Substitutions in a minibinder against a leucine-rich repeat protein

The starting design is a 63-residue helical minibinder that lays its first two helices across a leucine-rich repeat protein from Hydroidolina, shown here as what may be a single domain.

Target: MSIFAGLDDSSGSNIDFSLSLSYQGLNEIPEDVIKKHSKQTTSLDLSYNIFKCLISLRQFDQLHTVILDHNALDEHFCFPGKFPAIKLLSVNGNKIANLSVFVNRMSQDLPNLTFLSMMKNDAAPSYFNGGTKSQNEDYRSYVISHFPKLRNLDGWPILDGEREQAYRLYGKRWKIKKRTASSYT

Starting binder: MSKYANPRIYMAFLLIEAAEIIVKRVKDKEEAERIAKEMFRLYEEGDVEGVLEIYEELKRKYL

The binder's first helix rests on the target's strands and reaches its N-terminal helix, while the second lies along the target's loops. Every structure and binding effect here comes from computation, and none is an experimental finding. Substitutions are always in the binder, and each variant is compared with the template, the best design so far.

1. Q: Binder I16, in helix 1, packs against target I3, L88 and F115, and Y43, in helix 2, hydrogen-bonds to target D69. What is the verdict on I16V with Y43W: tighter, looser or the same? A: About the same predicted binding, so the template stays. Valine keeps only target F115, while tryptophan trades the hydrogen bond for packing on target S90, F115 and S117. Gains and losses may cancel.

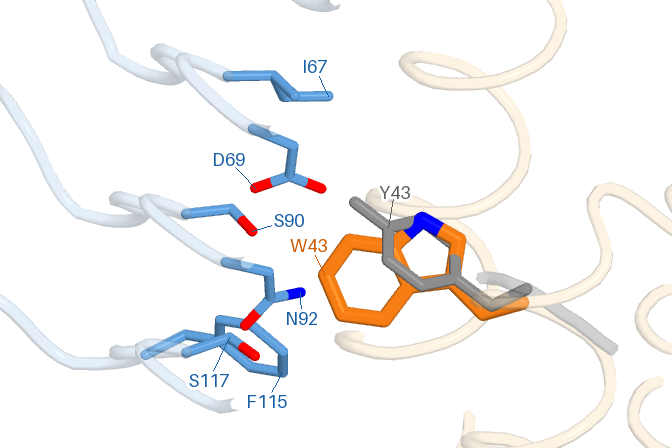
Y43W near target D69, S90, F115 and S117, with the old side chain gray, the new one orange and target residues blue. Each close-up shows one of several predicted models, with close polar atoms joined by dashes; some don't hold up in repeat predictions, and the text doesn't count them.

2. Q: Binder A19, in helix 1, sits against target P157, and E33, in helix 2, against target W156. Does A19W with E33Y improve affinity? A: No, predicted affinity is far poorer. The binder shifts, tryptophan only grazes target N152, and tyrosine still meets target W156. Crowding at position 19 is a plausible cause, though the pair is not separated.

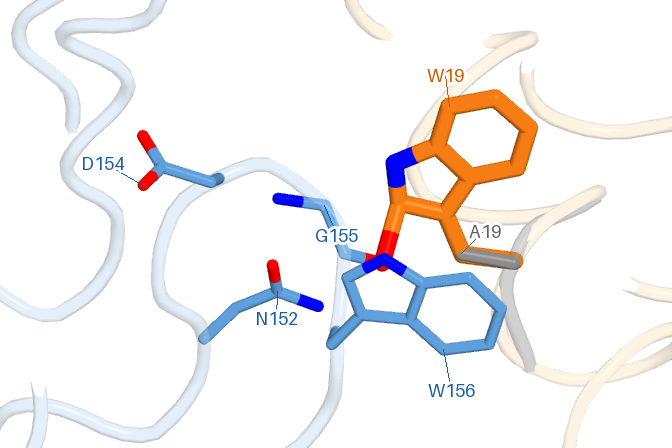
A19W near target N152, G155 and W156, with the old binder laid onto the new pose.

3. Q: Binder K3, in the opening loop, has no lasting contact, while E17, in helix 1, hydrogen-bonds to target S2 and touches target F4. Before we order K3N with E17D, does it hurt binding? A: No, it is predicted to be essentially neutral, and the template stays. Neither new residue holds a contact, suggesting that the glutamate's interactions are dispensable.

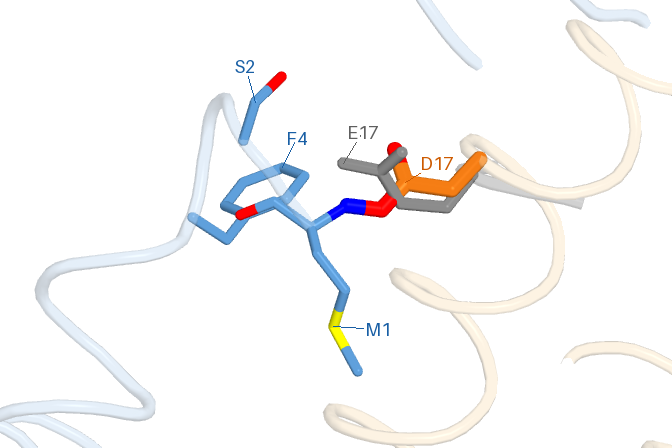
E17D near target M1, S2 and F4.

4. Q: Binder A19 rests on target P157. With A19K alone, would the binder hold on more firmly? A: No, far less firmly in the prediction. The variant has no reliable placement on the target. There is probably too little room beside this loop for a long, charged side chain.

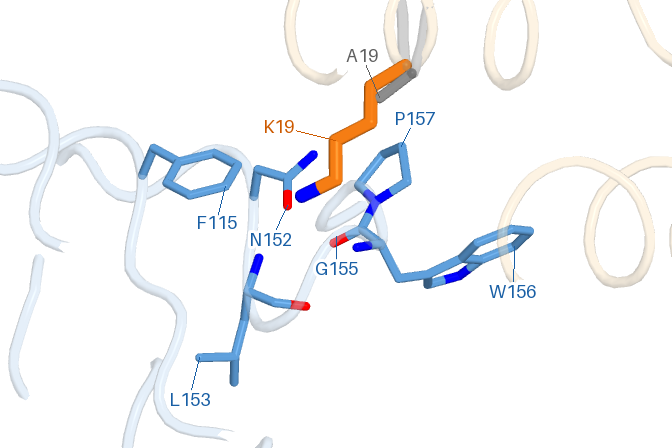
A19K near target N152, G155, W156 and P157, with the variant laid onto the earlier design's pose.

5. Q: Binder Y43 hydrogen-bonds to target D69. Would Y43T help or hurt the interaction? A: It is predicted to hurt greatly. Threonine makes no lasting contact, the binder shifts, and binder R8 moves its salt bridge from target D69 to D45. Since the variant with tryptophan here holds up without the hydrogen bond, a large ring may matter more than a hydroxyl.

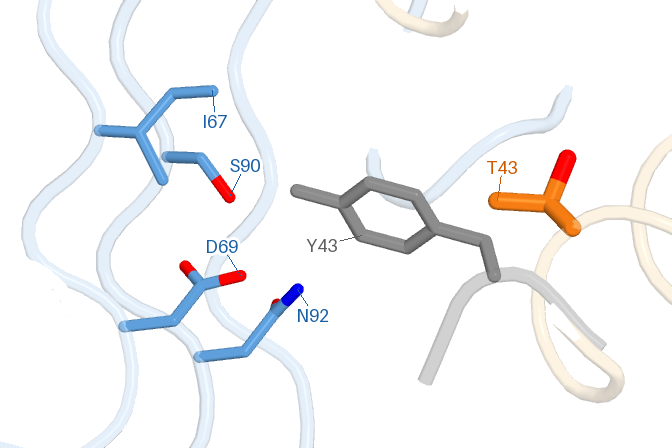
Y43T near target I67, D69, S90 and N92.

6. Q: Binder A32, in helix 2, just brushes target W156. Is binding with A32G tighter, looser or the same? A: Tighter in the model, and A32G enters the template. Glycine also only brushes that tryptophan, so the contacts do not explain the gain. Losing the methyl group may let the helix settle more comfortably.

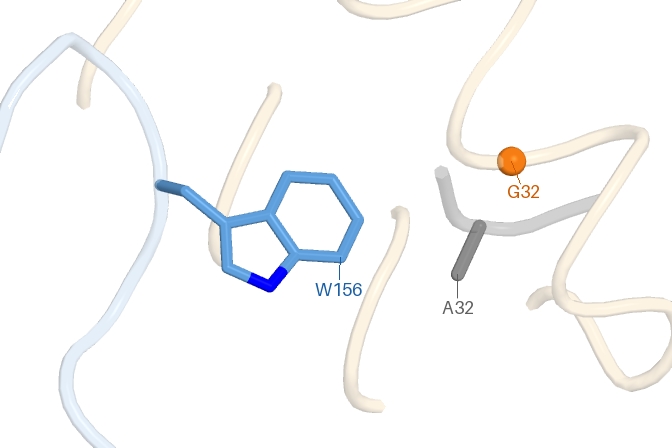
A32G beside target W156.

7. Q: Binder K29, in helix 2, makes no lasting contact with the target. Does K29E give better affinity? A: No, predicted affinity is about equal, and the template stays. Glutamate finds no partner either, so the charge here probably matters little.

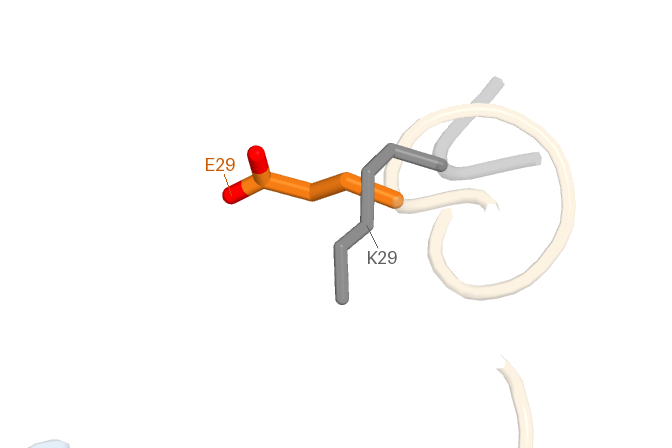
K29E, with no target residue close enough to draw.

8. Q: In helix 1, binder R8 lies against target I67, and I9 against target S43, L44, D45 and I67. Before we order R8F with I9Q, does it hurt binding? A: Yes, predicted binding suffers badly. No dependable pose emerges. The pair removes both a positive charge near the target's aspartates and a hydrophobic side chain on its strands, and either loss could be responsible.

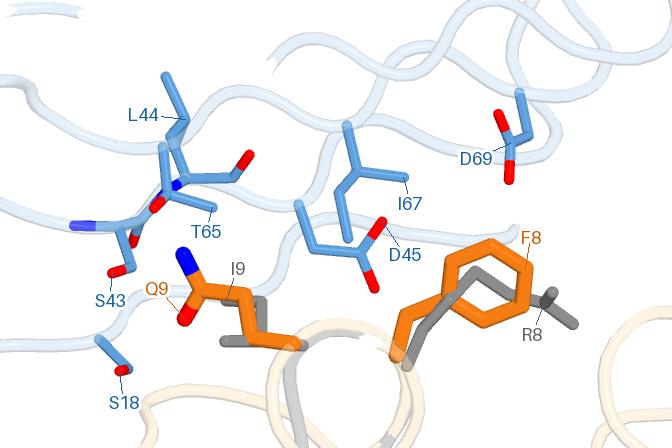
R8F and I9Q near target S43, D45, I67 and D69, with the variant laid onto the earlier design's pose.

9. Q: Binder I9 covers target S43, L44, D45 and I67. With only I9T, would the binder hold on more firmly? A: No, the model has it holding less firmly. Threonine reaches just target S43 and T65, and binder N6 loses its hydrogen bond to the backbone of target S20. A smaller, more polar side chain seems to cover these strands less well.

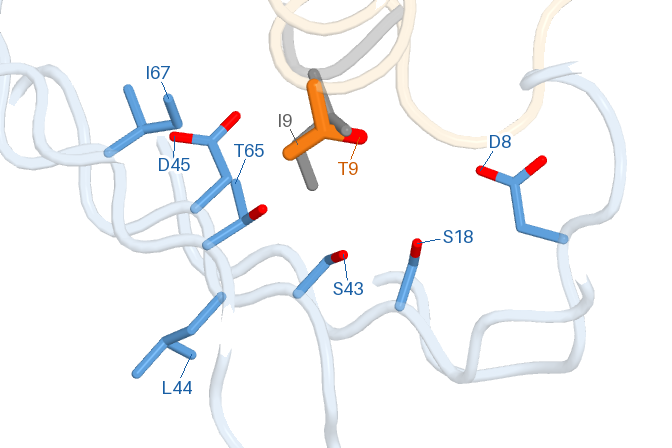
I9T near target S43, L44, D45, T65 and I67.

10. Q: Binder A19 touches target P157, and A36, in helix 2, touches target W156. Would A19G with A36M help or hurt? A: It is predicted to help greatly, and both substitutions join A32G in the template. Glycine skims target G155 and P157, and methionine packs on target W156. Binder I16, E20 and E44 gain packing on target N152, P157 and H70, respectively. Glycine may allow a closer approach while flexible methionine fits against the ring, but neither can be credited alone.

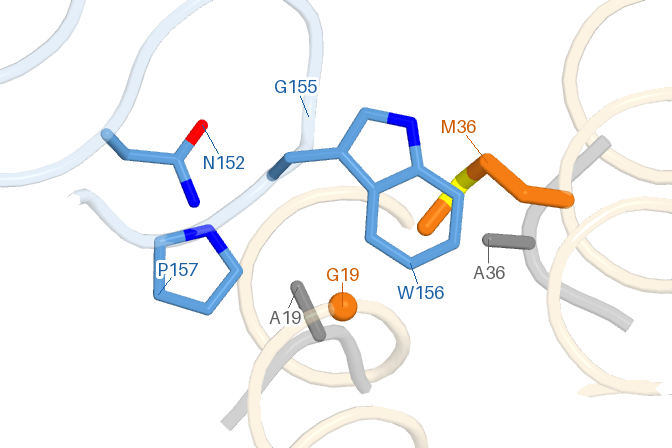
A19G and A36M near target N152, G155, W156 and P157.

11. Q: Binder E20, in helix 1, now lies on target P157, and M36 on target W156. What is the verdict on E20M with M36L: tighter, looser or the same? A: Far looser, by prediction. Both new residues keep those partners, though binder I16 loses target N152. The contacts say little about why. Branched leucine may fit less well than methionine, or the glutamate's charge may be missed.

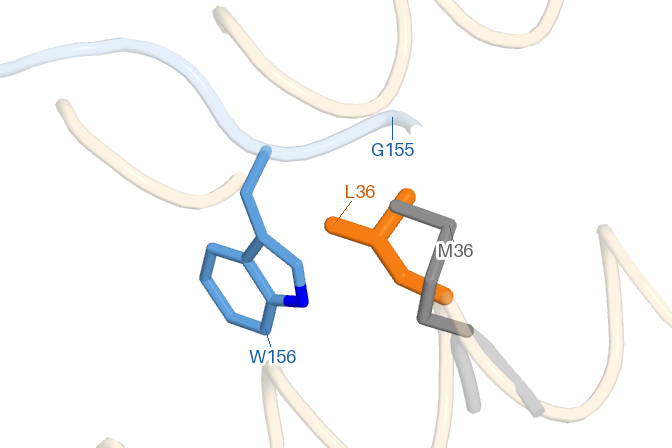
M36L beside target G155 and W156.

12. Q: Binder F13, in helix 1, nestles against target F4, L7 and L88, while E33 grazes target W156. Does F13L with E33R improve affinity? A: No, computed affinity is about equal, and the template stays. Leucine packs on target I3 instead, and arginine still only grazes target W156. This hydrophobic patch apparently does not require an aromatic partner.

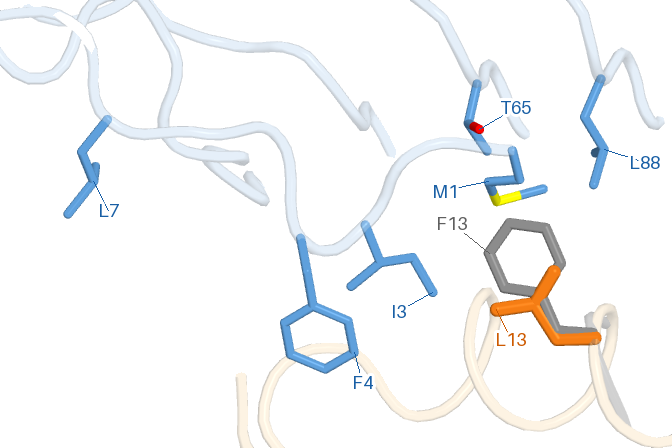
F13L near target I3, F4, L7 and L88.

13. Q: Binder G32 lightly touches target W156, and Y55, in helix 3, has no lasting target contact. Before we order G32T with Y55F, does it hurt binding? A: Yes, predicted binding suffers heavily. Neither new residue holds a contact, and binder I16, E20 and I22 lose their packing on target N152, P157 and W156. Branched threonine may disturb the fit against this loop, though the lost tyrosine hydroxyl could also matter.

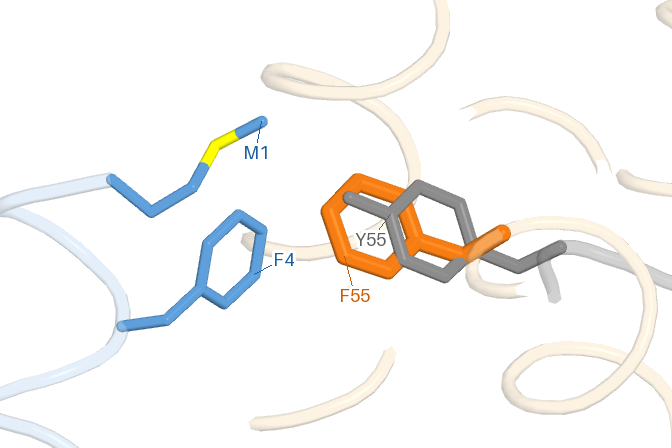
Y55F near target M1 and F4.

14. Q: Binder I9 packs on target S43, L44, D45 and T65. Binder E44, in helix 2, forms a salt bridge with target K120, hydrogen-bonds to target H70 and, through backbone, to Y48, and sits near the like charge of target D69. With I9S and E44D, would the binder hold on more firmly? A: No, less firmly in the model. The pose shifts and serine scarcely reaches the strands, while aspartate keeps the salt bridge and both hydrogen bonds. Given the result for I9T, position 9 is the likelier cause.

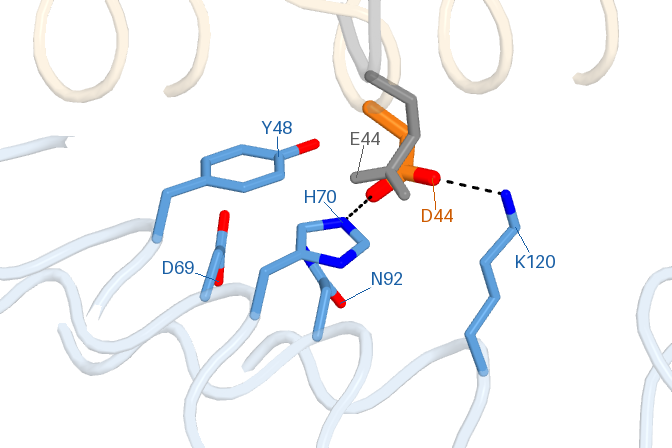
E44D near target Y48, D69, H70 and K120.

15. Q: Binder E17 now just skims target M1, and M36 packs on target W156. Would E17L with M36E help or hurt? A: It is predicted to hurt greatly. Leucine has no lasting contact, and glutamate lies against target W156 and P157. Binder F13 and I16 lose target L88 and N152. A charge against those rings is the likelier problem, although the pair is not separated.

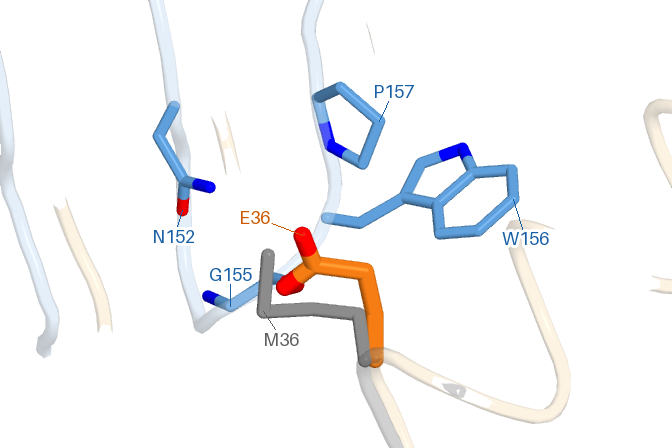
M36E near target W156 and P157, with the old binder laid onto the new pose.

16. Q: Binder G32 brushes target W156, and F40, in helix 2, packs among target N92, M119, K120 and F128. Is binding with G32A and F40W tighter, looser or the same? A: About the same in the prediction, so the template stays. Alanine packs on target W156. Tryptophan keeps target M119 and F128, adds S117, D154 and G155, and hydrogen-bonds to the D154 backbone. Since glycine earlier outperforms alanine at 32, the larger ring may be offsetting a loss.

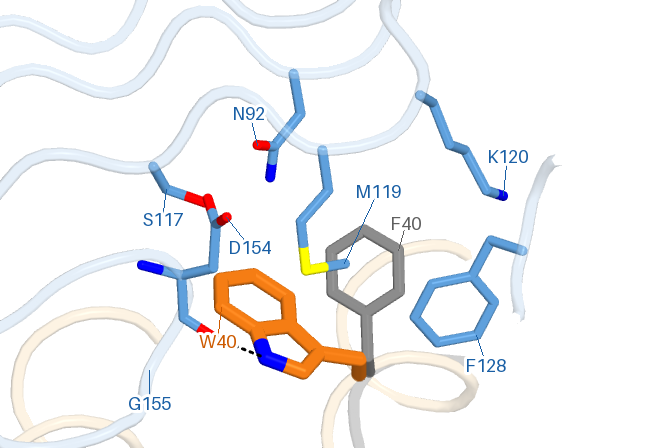
F40W near target S117, M119, F128, D154 and G155.

17. Q: Binder L15, in helix 1, only grazes target G155. Does L15M give better affinity? A: No, predicted affinity is about equal, and the template stays. Methionine makes the same faint contact, so this exchange of similar side chains probably changes little at the interface.

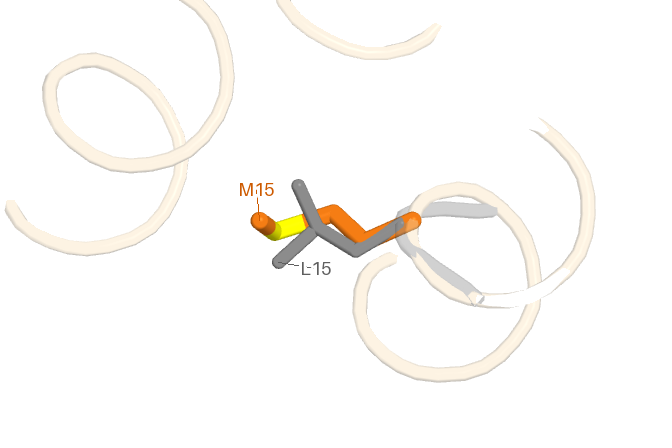
L15M, with no target residue close enough to draw.

The best design overall is variant 10, carrying A19G, A32G and A36M. It is predicted to bind far better than the start, with a confidently modelled interface.

Final binder: MSKYANPRIYMAFLLIEAGEIIVKRVKDKEEGERIMKEMFRLYEEGDVEGVLEIYEELKRKYL

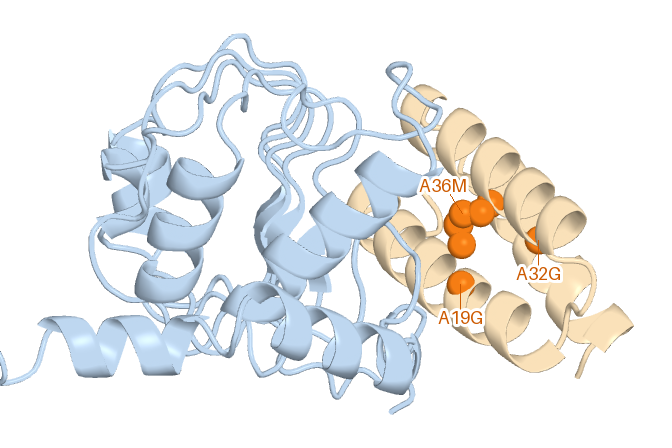
The final complex, with the target pale blue, the binder pale orange and the side chains that differ from the start as orange spheres.

What does this target want from a binder? Around the target's W156 and P157, the predictions favor a close fit: glycine at binder 32, and glycine at 19 together with methionine at 36, with E20, I22 and V23 packing alongside. They argue against long or bulky residues at 19. Threonine at 32 and leucine or glutamate at 36 also look risky, though each appears only with a second substitution.

On the target's strands, the predictions favor hydrophobic isoleucine at binder 9 over smaller or polar residues, with R8 best left beside it. Binder 13 and 16 supply further hydrophobic packing and seem to tolerate somewhat smaller side chains. Along helix 2, the favored pattern is an aromatic ring at 40 against target M119 and F128, a large aromatic rather than threonine at 43 near target D69, and an acidic residue at 44 facing target H70 and K120. Conservative changes at binder 3, 15 and 17, and charge reversal at 29 or 33, appear to make little predicted difference.